The binder covers a largely helical surface of an OmpR/PhoB-type domain-containing protein from Bacteroidota. Leucine, valine and alanine side chains form a nonpolar patch there, flanked by arginines and glutamates. The binder itself is a three-helix miniprotein of 65 residues.

Target sequence: MKAVANKITTKKKYMTIKLKLPLHKFNAFNTAVLQYIPSFLNSNRIDIRDLPEDSRERLSRRVLLSLVEGLHLNLQKLQLKNSENISIKMSEAECIALFYLLRNIPIQAGDIFTYSIINQCIQDIHRLLIQPSYNQQASSIFKLLN

Starting binder: SIEKEFKELIKLINNGASAKELDKQFDKILEARKEAKENEDGEEAEEYFQEAALPLLKWFEKQSQ

Co-folded model of the target and the binder:
């Protein structure tokens, strides 16, 4: 009954993932990520322009960039919080985008604290991404794709 | 609506549409998201975008061999 509408219910249809950090670790993480995102976005926009017109990679890159733009706004809002612990709430799609972002982030030599935090976040996100998805509604959309 | 534009994108993918056609349809998705932000539906549209983006990303990983 897909044609009926639905039920697209007002309820959230995708899994929410939390990455929880104490404030001092979050501040190091967020400073590094917020400094990098503009150059990450710019570099990828340029790469997209240079891809062949018939490249299906163009669409995947555009989806990724749109998710990173959303992450940027979310992290900017979290920057204002002053809690003992900060929770970064993300969809699974946003986790994939964050994973790619963090794997490419440049960390200055000698900043061992920030480096270890970023690497720990990469490992935590990777562990979550290789687990089975519990998003039942995503499976119906997936069936529409070949 | 953003849902309508995503469904159209899926139809184009299943029918083997060119990357140029897919790009144009994604432009319509982004425009629908922008319009929803201007009209009170922005939060619901963003939730839909997040829900639909995941299977698209997974589909592209599958196709990237």
């Amino acid at each position: 009954m897909k044609a009926v509408a639905n039920k697209i219910t007002t309820k959230k249809k995708y899994m929410t993932i939390k990455l929880k950090l104490p404030l001092h670790k979050f501040n190091a993480f967020n400073t590094a990520v917020l400094q990098y995102i503009p150059s990450f976005l710019n570099s990828n926009r340029i790469d997209i322009r240079d891809l062949p017109e018939d490249s299906r990679e163009r669409l995947s890159r555009r989806v990724l960039l749109s998710l990173v733009e959303g992450l940027h706004l979310n992290l900017q809002k979290l920057q204002l919080k002053n809690s003992e612990n900060i929770s970064i709430k993300m969809s699974e799609a946003e986790c994939i985008a964050l994973f790619y972002l963090l794997r490419n982030i440049p960390i200055q030599a000698g900043d061992i604290f920030t480096y270890s935090i970023i690497n720990q976040c990469i490992q935590d996100i990777h562990r979550l991404l290789i687990q089975p998805s519990y998003n039942q509604q995503a499976s119906s959309i997936f069936k529409l794709l070949n | 609506s953003i849902e309508k534009e995503f469904k159209e994108l899926i139809k184009l993918i299943n029918n083997g549409a060119s990357a140029k056609e897919l790009d144009k349809q994604f432009d319509k998705i982004l425009e629908a998201r922008k319009e929803a932000k201007e009209n009170e539906d922005g939060e619901e549209a963003e939730e839909y975008f997040q829900e639909a983006a995941l299977p698209l990303l997974k589909w592209f990983e599958k196709q990237s061999q």

All structures and binding outcomes here are computational estimates, and none has been measured. Each mutant is built from and compared with the working design, the best sequence up to that point.

## Positions 13, 16, 19 and 49

The first mutant has valine in place of Ile13, serine in place of Gly16, lysine in place of Ala19 and leucine in place of Phe49. On the target, the originals respectively touch Leu145, graze Arg56, lie against Asp54 through Arg56, and cover Ser66 and Leu67.

The calculation strongly disfavors the set and finds no reliable placement for the binder. A long, positive lysine may sit badly beside the target's Arg56, though any of the four could contribute.

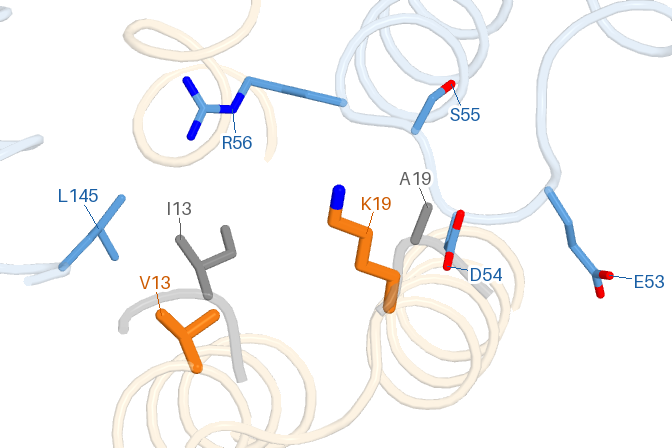
Lysine in place of Ala19 and valine in place of Ile13, with old side chains gray, new ones orange, and target residues including Arg56 and Leu145 blue. Here and below, any dashes link polar atoms that lie close in one sampled model; the text follows the consensus of the predictions, so the two can differ.

## Positions 27, 54 and 58

Glutamate goes in place of Asp27, isoleucine in place of Leu54 and phenylalanine in place of Lys58. Asp27 and Lys58 form salt bridges with the target's Arg62 and Glu92 respectively, and Leu54 rests on its Glu92 and Ala93.

This is predicted to destabilize the complex. Glu27 keeps its bridge, while Ile54 and Phe58 reach the target's Ile96 as the binder shifts. The new nonpolar contacts may not repay the lost charge pair.

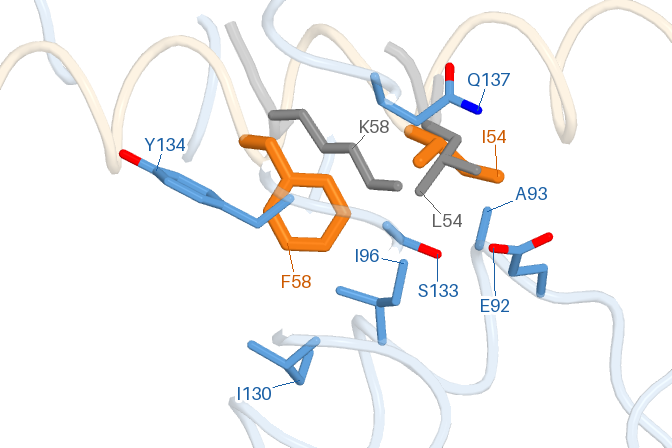
Isoleucine in place of Leu54 and phenylalanine in place of Lys58, with the target's Glu92, Ala93 and Ile96.

## Positions 26 and 47

Here aspartate stands in place of Phe26, which lies against the target's Leu59, Arg62 and Val63, and phenylalanine in place of Glu47, which touches its Tyr14.

The calculation disfavors the pair. The binder moves, Phe47 meets the target's Lys12 through Tyr14, and Asp26 fails to reach its Val63. Putting a small charged group on nonpolar surface is a likely cost.

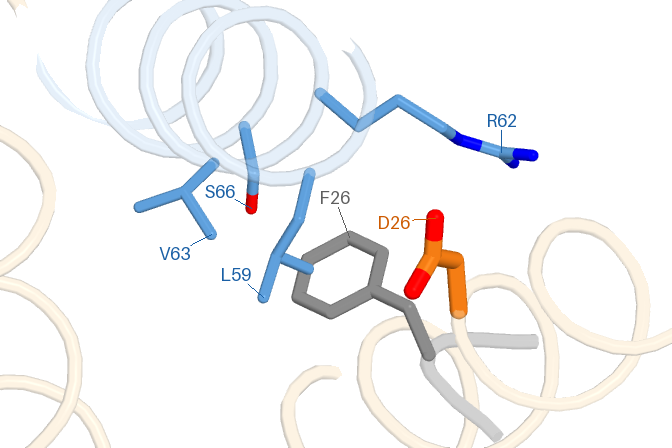
Aspartate in place of Phe26, with the target's Leu59, Arg62 and Val63.

## Position 51

The sole substitution is glutamine in place of Glu51, which brushes the target's Lys13 and Tyr14.

It is predicted to stabilize the complex and enters the working design. Gln51 settles against Tyr14, although the binder's Gln50 loses its hydrogen bond to the target's Ser91. A neutral amide may sit more comfortably on an aromatic ring than a heavily hydrated carboxylate does.

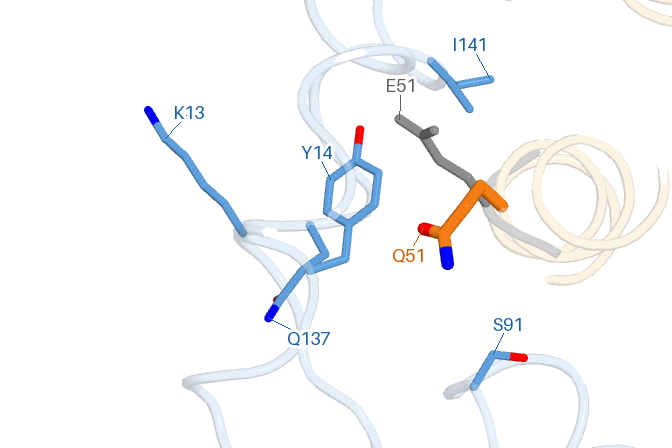
Glutamine in place of Glu51, with the target's Lys13, Tyr14 and Ser91.

## Positions 46, 47 and 48

This mutant puts lysine in place of Glu46, arginine in place of Glu47 and tryptophan in place of Tyr48. The glutamates skim the target's Gly70 and Lys11 respectively, and the tyrosine has no lasting partner.

The complex is predicted to be less stable. Arg47 touches the target's Tyr14 but also approaches its Lys12, and the binder's first helix slips off the target's Leu145. Repulsion between the positive charges may play a part.

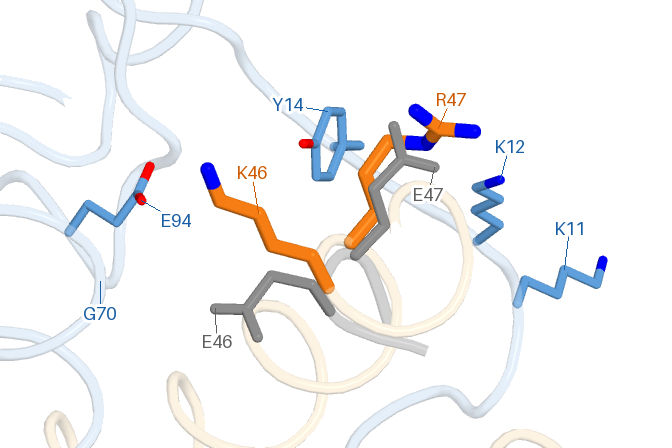
Arginine in place of Glu47 and lysine in place of Glu46, with the target's Lys12, Tyr14 and Glu94.

## Positions 14, 22, 49 and 57

Tyrosine comes in place of Asn14, isoleucine in place of Leu22, methionine in place of Phe49 and proline in place of Leu57. Asn14 hydrogen-bonds to the target's backbone at Leu144, and the others together cover its Leu59, Val63, Ser66 and Leu67.

The combination is heavily disfavored by the calculation, leaving no dependable model of the complex. Proline is a natural suspect, since it lacks the backbone hydrogen a helix needs, but its effect is not isolated.

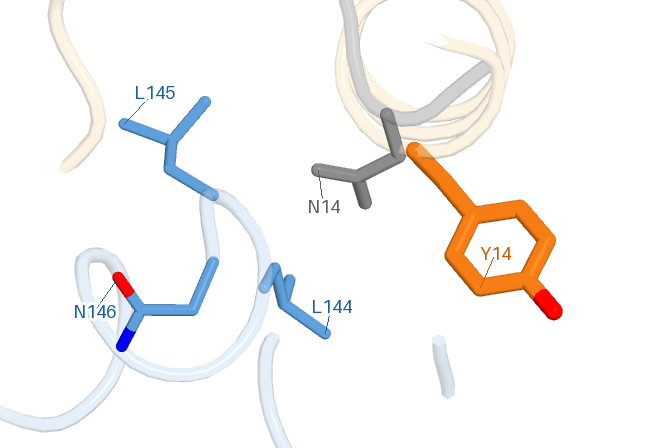
Tyrosine in place of Asn14, overlaid on the earlier design's pose, with the target's Leu144 through Asn146.

## Position 62

Arginine appears in place of Lys62, a binder residue with no consistent target contact.

The calculation disfavors the swap. Arg62 only grazes the target's Phe142 and Asn146, and the binder's Gln50 regains its hydrogen bond to the target's Ser91. These contacts do not explain the decline.

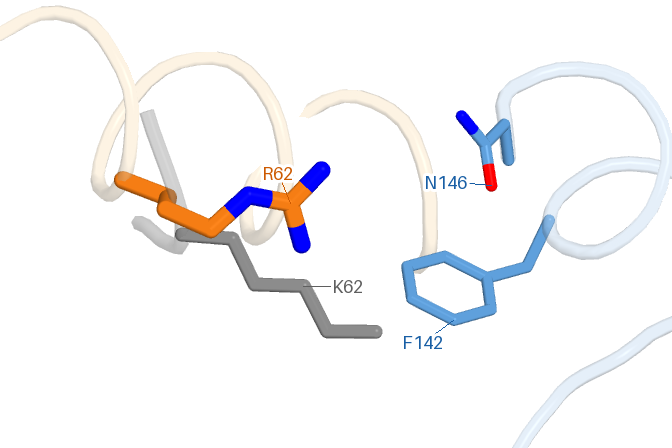
Arginine in place of Lys62, with the target's Phe142 and Asn146.

## Positions 6, 47, 50 and 62

The substitutions are tyrosine in place of Phe6, lysine in place of Glu47, asparagine in place of Gln50 and arginine in place of Lys62. Gln50 touches the target's Ser91 and hydrogen-bonds to its Glu94, Glu47 brushes its Lys11, and the others lack steady partners.

Together they are predicted to stabilize the complex, and all four are carried forward. The binder shifts, its first helix trading the target's Leu144 and Leu145 for Ile8 and Thr10. Tyr6 meets the target's Thr10, Lys47 its Tyr14, and Arg62 its Asn6 and Ile8, while Asn50 hydrogen-bonds to its Ser91. Since arginine at 62 is disfavored alone, it may either suit the new arrangement or be offset by its companions.

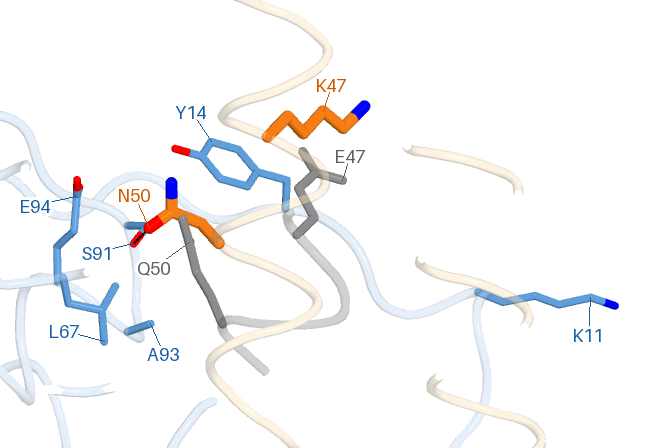
Asparagine in place of Gln50 and lysine in place of Glu47, with the target's Tyr14, Ser91 and Glu94.

## Positions 47, 50, 60 and 62

Three reversions, glutamate in place of Lys47, glutamine in place of Asn50 and lysine in place of Arg62, remove side chains just described. With them comes methionine in place of Phe60, which touches the target's Arg56, Ser60 and Leu144.

Predicted stability is essentially unchanged, so the working design stays. The binder shifts again: Gln50 hydrogen-bonds to the target's Ser91 and Glu94, Met60 reaches its Leu59, and contacts with its Ile8 and Thr10 fall away. Gains and losses may cancel.

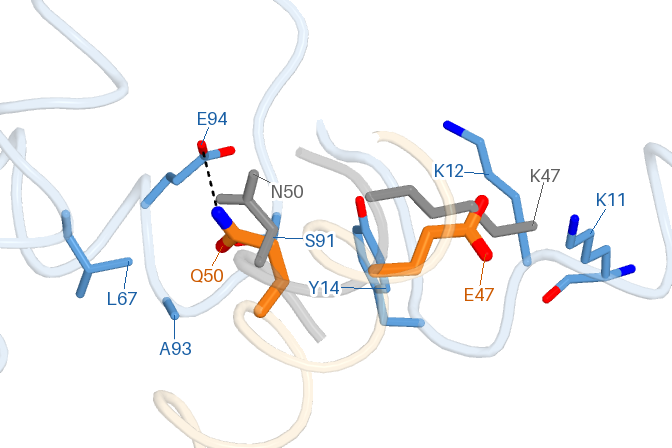
Glutamine in place of Asn50 and glutamate in place of Lys47, with the target's Tyr14, Ser91 and Glu94.

## Position 57

Isoleucine goes in place of Leu57, which rests on the target's Val63.

The substitution is predicted to destabilize the complex. Ile57 meets the target's Ala93 and Ile141 instead, and the binder's first helix loses contacts. The two side chains are equal in size, so shape probably matters: isoleucine branches closer to the backbone.

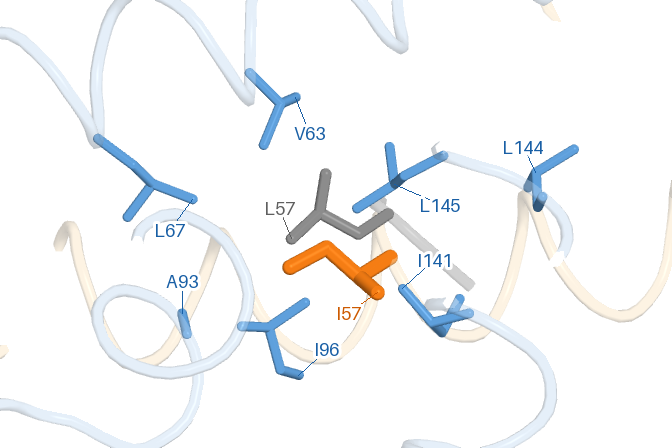
Isoleucine in place of Leu57, with the target's Val63, Ala93 and Ile141.

## Positions 13, 26, 53 and 58

This mutant has leucine in place of each of Ile13, Phe26 and Ala53, plus alanine in place of Lys58. Ile13 touches the target's Ile8, Phe26 its Leu59, Arg62 and Val63, Ala53 its Leu67, and Lys58 its Gln137 and Ile141.

Predicted stability falls sharply, and no convincing binding arrangement emerges. Losing the ring at 26 while crowding position 53 could spoil the fit, though the effects cannot be separated.

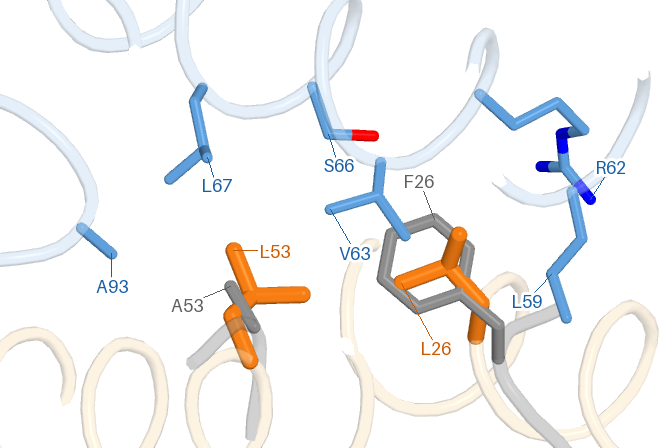
Leucine in place of Phe26 and Ala53, with the target's Arg62, Val63 and Leu67.

## Positions 44, 51 and 60

Lysine stands in place of Glu44, methionine in place of Gln51 and leucine in place of Phe60. Glu44 has no regular partner. Gln51 touches the target's Tyr14 and hydrogen-bonds to its Lys12 backbone, and Phe60 meets its Arg56, Ser60 and Leu144.

The calculation favors this mutant, which becomes the working design. Met51 stays on the target's Tyr14 without the hydrogen bond, Leu60 fits against its Arg56, Leu59 and Ser60, and Lys44 remains free. Better nonpolar packing is plausible, but no single substitution can claim the gain.

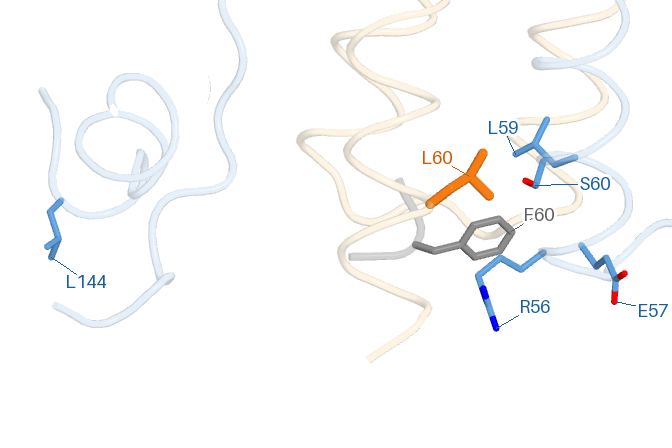
Leucine in place of Phe60, with the target's Arg56, Leu59 and Ser60.

## Positions 27 and 50

Next come glutamine in place of Asp27, the salt-bridge partner of the target's Arg62, and lysine in place of Asn50, which hydrogen-bonds to its Ser91.

The pair is predicted to stabilize the complex, and both are kept. Gln27 still lies against Arg62, while Lys50 forms a salt bridge with the target's Glu94. That bridge, along with new packing by the binder's Leu30 and Leu56, may outweigh the interactions given up.

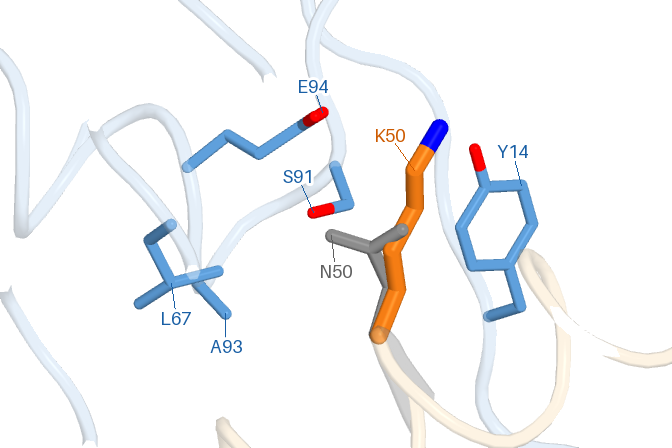
Lysine in place of Asn50, with the target's Ser91 and Glu94.

## Position 33

Asparagine is tried in place of Arg33, which only just reaches the target's Ser66.

It is disfavored by the calculation. Asn33 makes no lasting contact, and the binder's Glu46 now sits near the target's Glu94. The arginine may help by offsetting negative charge in this area.

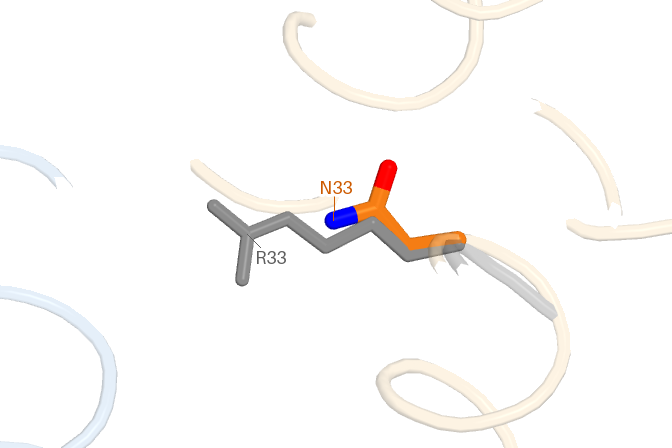
Asparagine in place of Arg33, with the old binder overlaid on the new pose and no target residue near enough to draw.

## Positions 19, 26 and 49

This mutant carries tyrosine in place of Ala19, alanine in place of Phe26 and threonine in place of Phe49. Ala19 abuts the target's Arg56, and the two rings together cover its Arg62, Val63, Ser66 and Leu67.

A large destabilization is predicted, with no trustworthy placement of the binder. Removing both rings probably strips away central packing, and tyrosine may be too bulky at 19.

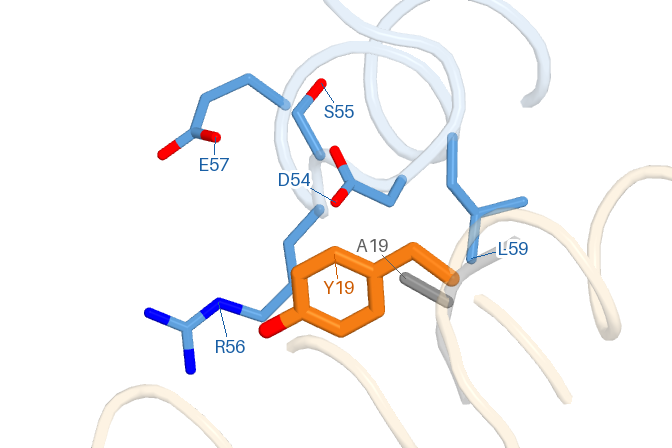
Tyrosine in place of Ala19, overlaid on the earlier design's pose, with the target's Asp54, Ser55 and Arg56.

## Position 54

Valine goes in place of Leu54, which lies on the target's Glu92 and Ala93.

The calculation disfavors it. Val54 keeps both partners, but the binder's Lys58 loses its bridge to Glu92, and its Leu56 leaves the target's Leu59. Like the isoleucine tried here earlier, valine branches near the backbone, which may suit this helix less well than leucine does.

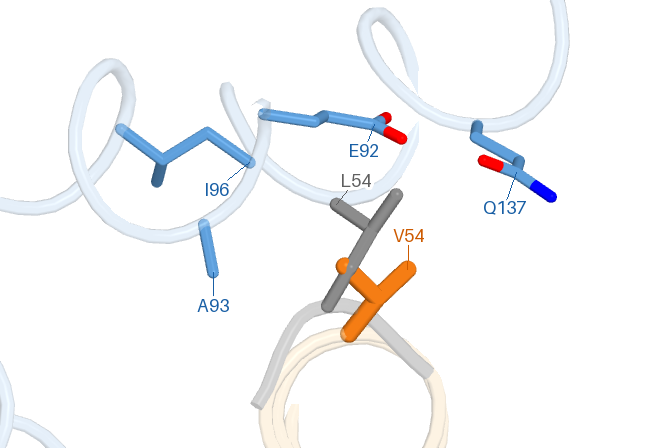
Valine in place of Leu54, with the target's Glu92 and Ala93.

## Positions 20, 33, 57 and 60

Glutamine appears in place of both Lys20 and Arg33, lysine in place of Leu57 and alanine in place of Leu60. Lys20 pairs with the target's Glu53, and Arg33 skims its Ser66. Leu57 sits among its Val63, Ala93 and Ile96, and Leu60 against its Arg56, Leu59 and Ser60.

The set is predicted to destabilize the complex severely, and its contacts cannot be reliably modelled. Burying a charge at 57 is a likely penalty, perhaps compounded by the other changes.

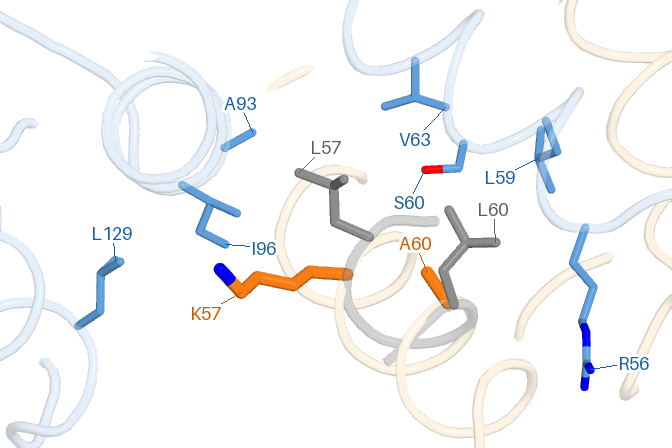
Lysine in place of Leu57 and alanine in place of Leu60, with the target's Leu59, Val63 and Ile96.

## Position 10

Valine stands in place of Ile10, which touches the target's Ile8 and Thr10.

The calculation is about neutral, and isoleucine stays. Val10 has no persistent target contact, suggesting that this bit of packing contributes little.

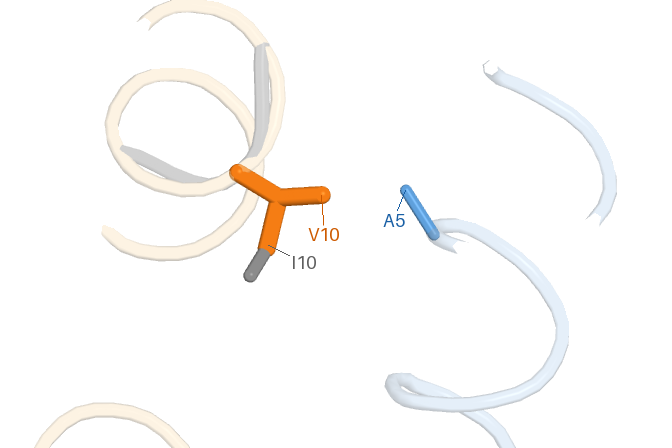
Valine in place of Ile10, with the old binder overlaid on the new pose and the target's Ala5 drawn.

## What the target wants

The best design overall is the one formed when Gln27 and Lys50 join the earlier Tyr6, Lys44, Lys47, Met51, Leu60 and Arg62. The calculation strongly favors it over the starting binder and models its interface with confidence.

Final binder: SIEKEYKELIKLINNGASAKELDKQFQKILEARKEAKENEDGEKAEKYFKMAALPLLKWLERQSQ

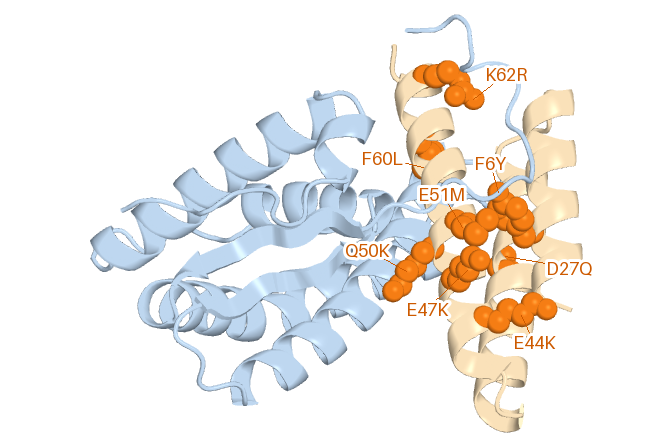
The whole final complex, with the target pale blue, the binder pale orange and side chains that differ from the start as orange spheres.

The predictions favor a nonpolar center supplied by the binder's second and third helices. Phe26, Phe49, a small Ala53 and leucines at 54, 56, 57 and 60 cover the target's Leu59, Val63, Leu67, Ala93 and Ile96. The case for leucine is clearest at 54 and 57, where single substitutions are disfavored. Support for the phenylalanines, and for alanine at 19 and 53, comes only from combined changes.

Around that center, the favored design matches charges: Lys20 with the target's Glu53, Asp23 with its Arg58 and Arg62, Lys50 with its Glu94, and Lys58 with its Glu92. The predictions also prefer an uncharged residue at 51 against the target's Tyr14 and arginine over asparagine at 33, while position 10 tolerates valine.

They disfavor valine at 54 and isoleucine at 57, along with combinations that put charge or proline in the nonpolar center, remove its aromatic rings, or enlarge the alanines at 19 and 53.